The target was the response regulatory domain-containing protein, in the sequence used here: MKKKLNCVLLVDDDKGTNFINQMIIKKADVAERIQTVLNGREALDFITNKGKYESAGDVFPQPMLTLLDINMPVMDGWEFLEAYHALEEHQKGKIIIVMLTTSLNPDDKTRAEGISEVSDFKNKPLSHEAFADIIKTHFPECF
The starting binder was a nanobody (VHH), and both chains are numbered sequentially as shown: EVQLVESGGGVVQPGGSLRLSCVASRIRVADVSTAWYRQTPGNQRDWLATIAPGGETAYADSVKGRFTVSRDNAKNTVYLQMNSLRPEDTALYYCRDYSHDYWGQGTLVTVSS

Computed backbone of the complex, before any changes:
Amino acid sequence: MKKKLNCVLLVDDDKGTNFINQMIIKKADVAERIQTVLNGREALDFITNKGKYESAGDVFPQPMLTLLDINMPVMDGWEFLEAYHALEEHQKGKIIIVMLTTSLNPDDKTRAEGISEVSDFKNKPLSHEAFADIIKTHFPECF
Amino acid sequence: EVQLVESGGGVVQPGGSLRLSCVASRIRVADVSTAWYRQTPGNQRDWLATIAPGGETAYADSVKGRFTVSRDNAKNTVYLQMNSLRPEDTALYYCRDYSHDYWGQGTLVTVSS
């Protein structure tokens, strides 16, 4: 029996990109919920249930997978990772973080590989094949 | 190299219509997602509409019901049909290829009151 992810968090300031990534994830049918946010601050607030994600009856689910863009306003992907690293362990959970980039800049890849919270690094836009690879690699129970 | 060339912009009265074209080369519009954006002076580019390879479309709330994105694979062209135009639709309009962050040079739409 396939197991579904409780929530996939999409972090990208571009609503068009979020639409495309949602379509790919919906077609794969591996997630109960897809949540989009537009910058690293909103992503941090979602993960820690702060700001507009504070709920009086229900807690927004901590995502099992976060797809994180690098270049964003307010708080970029690198600034998000610094803030995420500083959280207490119970706030982090077991979130798989995959960074997405539009470039094959080896400096970005090397930097990401040096961050223990980053589980994977993929090109943007997400393809069906790249997303399947992420799920197969990090969530084999979903097959 | 991928090229996207927008055309069809111009001056139109409020309530009028325009159809923008985005002609692609070195990619097949049938195989990629293409989006339309616009930019006013001093502001960031705003996403307007996307058409996916399978023909699915999505629209920003500000243009839903007034703008329609479509594609002609034989001409390798993506269109944006803009109806019921308003002065706030005045902007430089871009098409974007989603395979990587590539943009056309833009076409200007002016809606004069």
């Amino acid at each position: 029996m396939k197991k579904k992810l409780n929530c996939v968090l999409l972090v990208d300031d571009d609503k068009g990109t979020n639409f495309i990534n949602q379509m790919i994830i919906k077609k794969a049918d591996v997630a109960e919920r897809i949540q989009t946010v537009l910058n690293g601050r909103e992503a941090l607030d979602f993960i820690t249930n702060k700001g507009k994600y504070e709920s009086a009856g229900d807690v927004f689910p901590q995502p099992m997978l976060t797809l994180l863009d690098i270049n964003m306003p307010v708080m970029d992907g690198w600034e998000f990772l610094e803030a995420y690293h500083a959280l207490e362990e119970h706030q982090k959970g077991k979130i798989i973080i995959v960074m997405l980039t539009t470039s094959l800049n080896p400096d970005d890849k090397t930097r990401a590989e040096g961050i223990s919270e980053v589980s994977d690094f993929k090109n943007k836009p997400l393809s069906h094949e790249a997303f399947a690879d992420i799920i197969k690699t990090h969530f084999p129970e979903c097959f | 190299e991928v090229q996207l060339v927008e055309s069809g912009g111009g001056v139109v009265q409020p309530g009028g219509s325009l159809r923008l074209s985005c002609v692609a080369s070195r990619i097949r519009v049938a195989d990629v997602s293409t989006a339309w954006y616009r930019q006013t002076p001093g502001n960031q580019r705003d996403w307007l509409a996307t058409i996916a390879p399978g023909g699915e479309t999505a629209y920003a709330d500000s243009v839903k019901g007034r703008f329609t994105v479509s594609r002609d694979n034989a001409k390798n062209t993506v269109y944006l049909q803009m109806n019921s135009l308003r002065p706030e639709d005045t902007a430089l309009y871009y098409c974007r290829d989603y395979s990587h962050d590539y943009w056309g040079q833009g076409t200007l739409v002016t809606v004069s009151s």
Structures and changes in binding alike were computed; none was measured.

The first step was the replacement A58Y. A58 sat in the binder's CDR2, where its small methyl group packed against F19, an aromatic residue on a target helix. The tyrosine variant underperformed the baseline in silico by a wide margin, so the starting design was kept. The model could not place Y58 with any confidence. A likely reason is size: a bulky ring had to fit where a methyl group had already been in contact with F19.

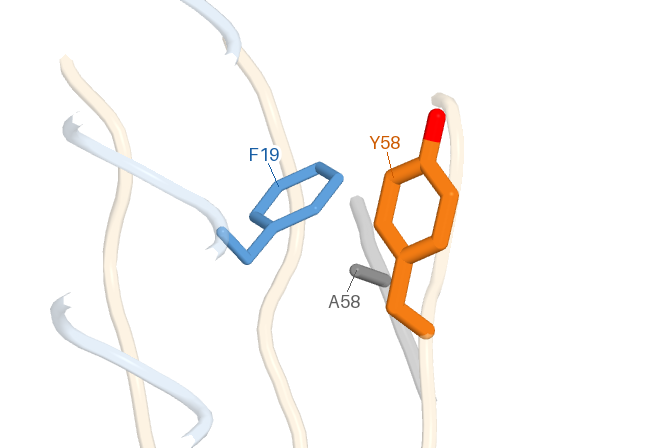
Close-up of A58Y, with the old side chain in gray, the new one in orange and target residue F19 in blue. The close-ups each come from a single predicted structure, whose polar contacts are dashed; the description keeps to bonds found in a majority of the models.

The second step paired A58V with R96V. A58 touched F19 as before, while R96, in CDR3, formed a salt bridge with the target's D14. The pair brought a large predicted loss, and the baseline stood. Neither valine was placed reliably. Valine carries no charge, so it could not have kept the salt bridge with D14, which probably contributed; how much of the loss came from V58 cannot be told from this pair.

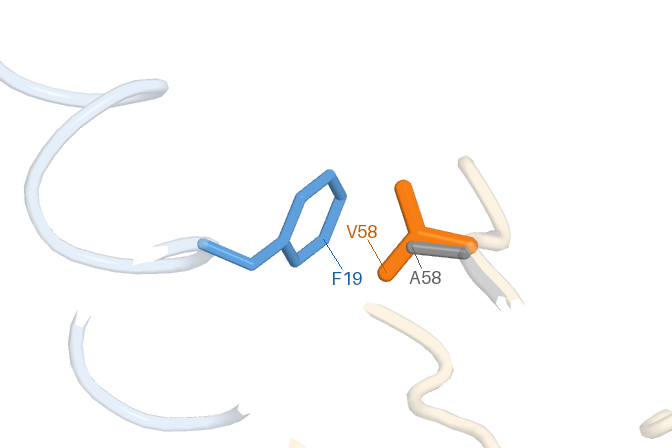
Close-up of A58V, laid onto the earlier design's pose, with target residue F19.

In the third step, D101E was tested. D101, in CDR3, came only marginally within reach of the target's T102. The replacement gave a predicted loss and was not carried forward. E101 had no dependable position in the model. Glutamate keeps the negative charge and adds length, so the extra length may have been poorly tolerated, but such a slight starting contact does not really explain the result.

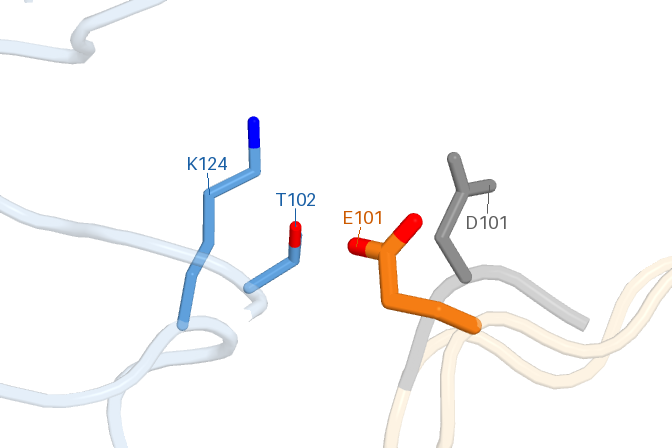
Close-up of D101E, laid onto the earlier design's pose, with target residues T102 and K124.

The fourth step combined S33I with D101T. S33, in CDR1, packed against I20 on a target helix, and D101 again made only its marginal contact with T102. Together the replacements underperformed the baseline in silico, which therefore did not change. Neither new side chain was positioned with confidence. Isoleucine should in principle suit an apolar neighbor such as I20, so the loss could not be assigned to either residue from this step alone.

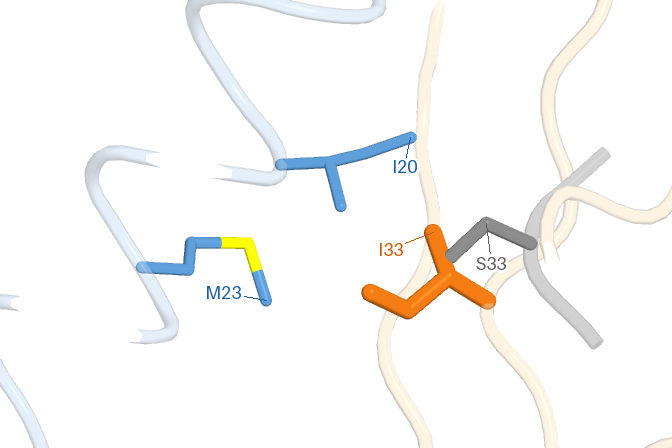
Close-up of S33I, with target residues I20 and M23.

The fifth step returned to CDR2 with A58S, a small change at the residue touching F19. A loss was predicted, and A58 was retained. The model gave no trustworthy placement for S58. Serine is only slightly larger than alanine but adds a polar hydroxyl, which may have been a poor match for the aromatic F19.

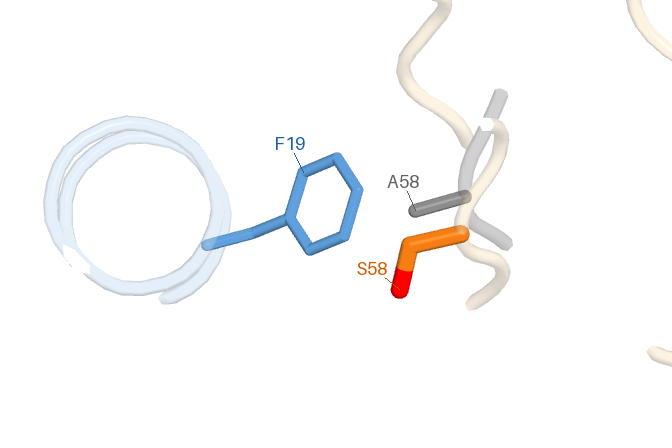
Close-up of A58S, with target residue F19.

S99N was the sixth step. S99, in CDR3, lay at the edge of the interface, just grazing P125 in a target loop. The variant was predicted to bind less well than the baseline, which stayed in place. N99 could not be located reliably. Asparagine is larger than serine and still polar, so it had little to offer a proline, though the weak original contact leaves the loss largely unexplained.

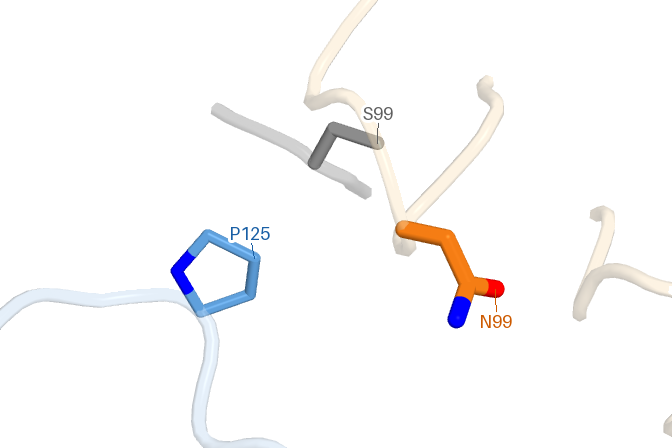
Close-up of S99N, with target residue P125.

For the seventh step, the replacement was A58P, again at the CDR2 contact with F19. It underperformed the baseline in silico, and alanine was kept. P58 was not modelled in a confident position. Proline is apolar, so polarity cannot account for this loss; its greater bulk and its restriction of the backbone are more plausible causes.

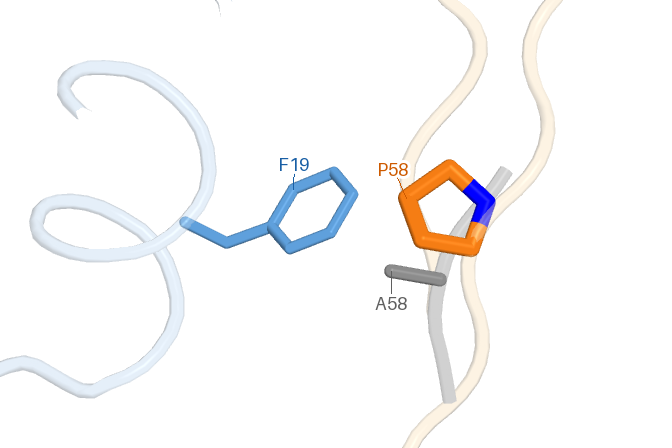
Close-up of A58P, with target residue F19.

The eighth step tested D101T by itself, at the CDR3 residue that came just within reach of T102. The predicted loss was large, and the baseline was unchanged. T101 had no settled placement. This single replacement was enough to produce a loss, so the earlier pairing with S33I says little about isoleucine at position 33. Threonine removes the aspartate's negative charge, which may matter here, although the modelled contact with the target does not show how.

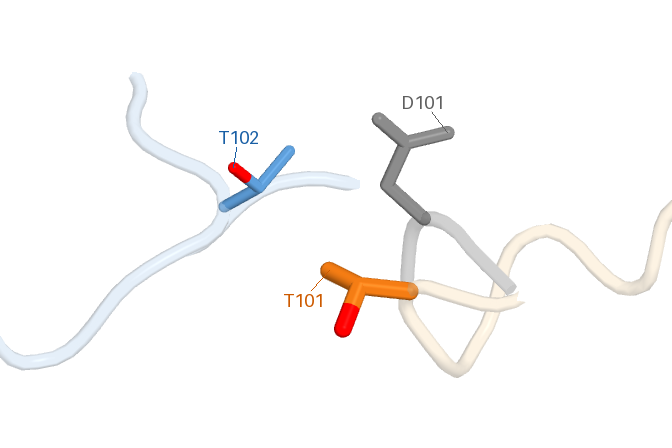
Close-up of D101T, laid onto the earlier design's pose, with target residue T102.

The ninth step was S33P, at the CDR1 residue packed against I20. This variant outperformed the baseline in silico and became the new baseline. P33 kept the contact with I20. Proline presents an apolar surface where serine had a polar hydroxyl, which probably suited the isoleucine better.

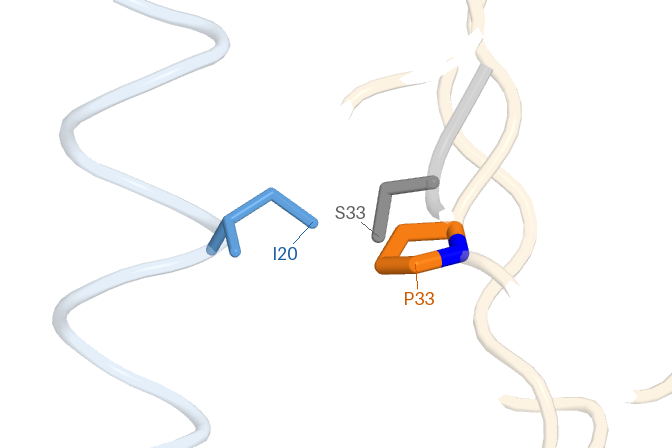
Close-up of S33P, with target residue I20.

The tenth step, made on the design carrying P33, was A58G. It removed the methyl group that had packed against F19. A gain was predicted, and G58 was carried forward with P33. G58 itself now only skimmed F19, but W47, a framework residue of the binder, packed against that phenylalanine. The likely reason is that a smaller residue at 58 left room for the large aromatic side chain of W47 to meet F19.

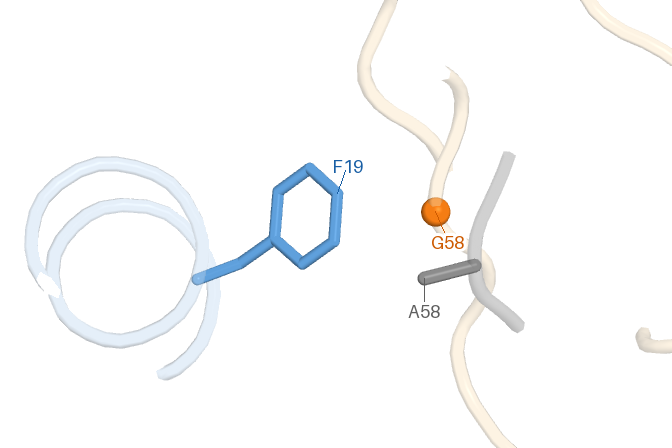
Close-up of A58G, with target residue F19.

The eleventh step was T50I, also in CDR2, where T50 packed against F19. The replacement produced a predicted loss, and the baseline kept its threonine. I50 held on to F19 and also reached I20, while Y98 gained a contact with T17, but W47 no longer packed against F19. The bulkier isoleucine may have displaced the tryptophan, a cost that the added contacts did not offset.

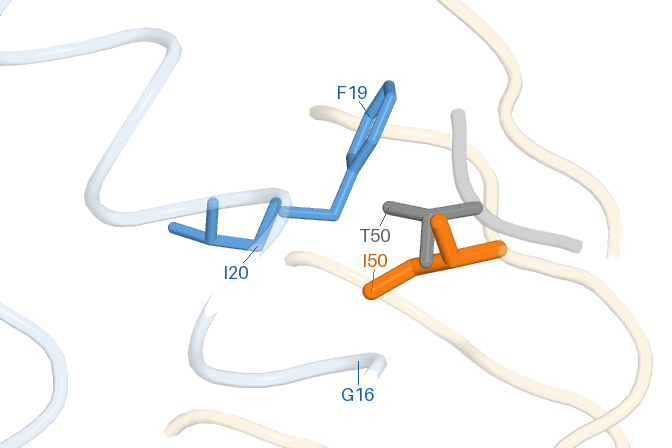
Close-up of T50I, with target residues G16, F19 and I20.

In the twelfth step, G58N put a side chain back at the position where glycine barely met F19. The variant fell far below the baseline in silico, so G58 remained. N58 packed against F19 and Y98 picked up T17, but W47 lost its contact with F19. It seems that a polar side chain had taken the place of a large aromatic one against the phenylalanine, a poor exchange.

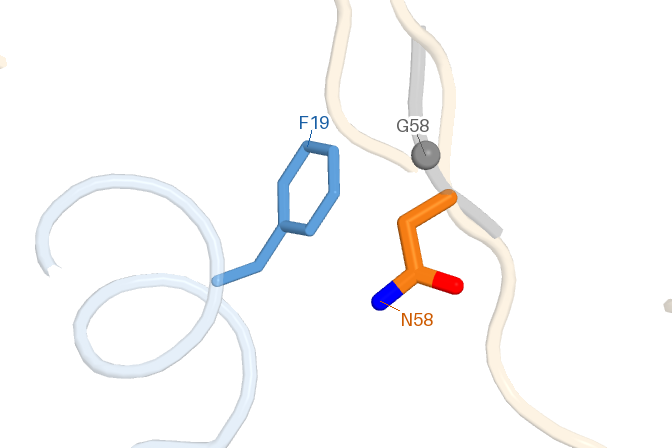
Close-up of G58N, with target residue F19.

The thirteenth step was S99K, at the CDR3 residue grazing P125. Predicted binding was essentially unchanged, and the baseline was not replaced. K99 made no lasting contact with the target, and Y37, in the framework, no longer packed against D14. A long, charged side chain had no evident partner here; why the lost packing cost so little is not clear from the contacts.

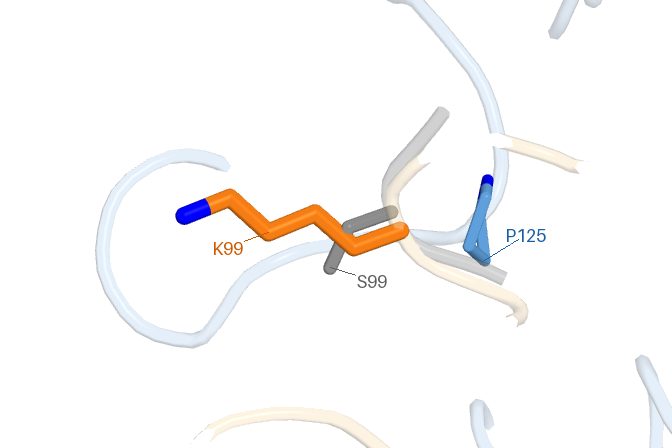
Close-up of S99K, with target residue P125.

The fourteenth step joined A52E and Y98E. A52, in CDR2, packed against M23; Y98, in CDR3, packed against G16, I20 and P125 and hydrogen-bonded to the backbone of G16. The double variant showed a large predicted loss and was set aside. E52 still touched M23, but E98 kept only I20, and E56 let go of M23. Placing negative charges beside apolar residues was probably unfavorable, though the two replacements cannot be judged separately.

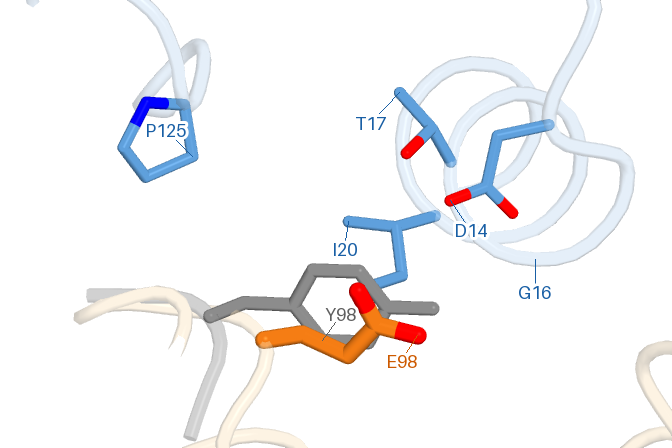
Close-up of Y98E, with target residues D14, G16, T17, I20 and P125.

The fifteenth step combined E56T with Y98S. E56, in CDR2, packed against M23, and Y98 made the contacts just described. The pair was predicted to perform about as well as the baseline, which was retained. T56 only brushed F19, and S98 only brushed I20 and P125. So much lost contact would suggest a penalty, and the contacts do not explain why none was predicted.

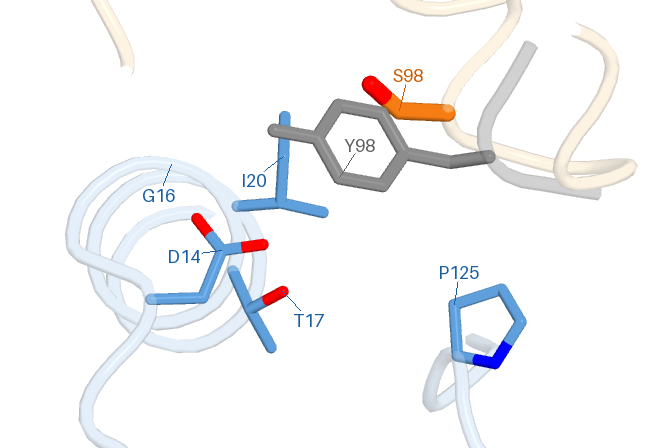
Close-up of Y98S, with target residues D14, G16, T17, I20 and P125.

The sixteenth step was Y98K alone, exchanging the CDR3 tyrosine for a flexible, positively charged side chain. It brought a large predicted loss, and Y98 stayed. The model reached no firm position for K98. A lysine charge probably fitted poorly beside I20 and P125, and the aromatic ring was gone.

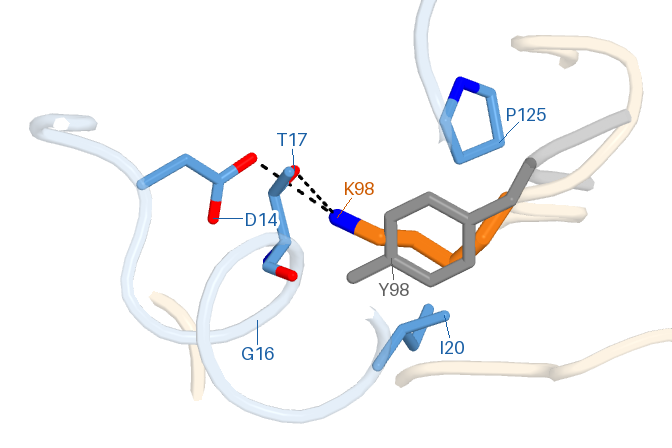
Close-up of Y98K, with target residues D14, G16, T17, I20 and P125.

The seventeenth step paired T57L with Y98H. T57, in CDR2, only just met F19, while Y98 held G16, I20 and P125. The double variant outperformed the baseline in silico and replaced it. L57 still only just met F19, and H98 packed against T17 and I20 without the hydrogen bond to G16. Histidine keeps an aromatic ring in a smaller side chain, which may have helped, but the gain cannot be divided between the two replacements.

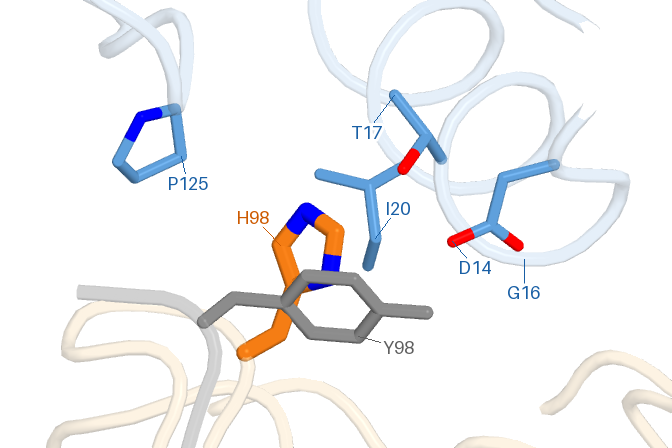
Close-up of Y98H, with target residues D14, G16, T17, I20 and P125.

The best design overall was this last one, carrying S33P, T57L, A58G and Y98H, with a large predicted gain over the start and a modelled interface of moderate confidence: EVQLVESGGGVVQPGGSLRLSCVASRIRVADVPTAWYRQTPGNQRDWLATIAPGGELGYADSVKGRFTVSRDNAKNTVYLQMNSLRPEDTALYYCRDHSHDYWGQGTLVTVSS

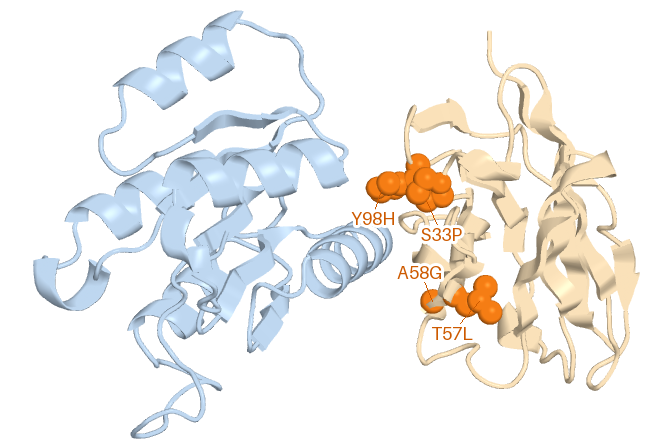
The whole final complex, with the target in pale blue, the binder in pale orange and the side chains that differ from the start as orange spheres.

The predictions favor a binder that covers the apolar helix residues F19, I20 and M23 and places charge only where the target offers an opposite one. Around F19, they favor W47 and T50 in contact, with glycine at 58: every larger residue tried there lost, although valine was tested only alongside R96V. Isoleucine at 50 also lost. Against I20, proline at 33 was favored over serine; isoleucine there was never tested alone.

At 98, an aromatic side chain looks suitable, with histidine favored only in company with L57. Lysine there is best avoided, and probably glutamate, which was tried only with A52E. Serine, tested with E56T, was neutral. Small A52 rests on M23, as does E56, which also forms a modelled salt bridge with K27, though the neutral result with T56 suggests that E56 is not essential.

For D14, the final model uses R96 in a salt bridge and Y37 in a hydrogen bond; an uncharged residue at 96 is a risk, though not one tested alone. D101 is best left as aspartate, since both replacements lost despite its slight contact. At 99, asparagine lost and lysine changed nothing, so serine remains the reasonable choice.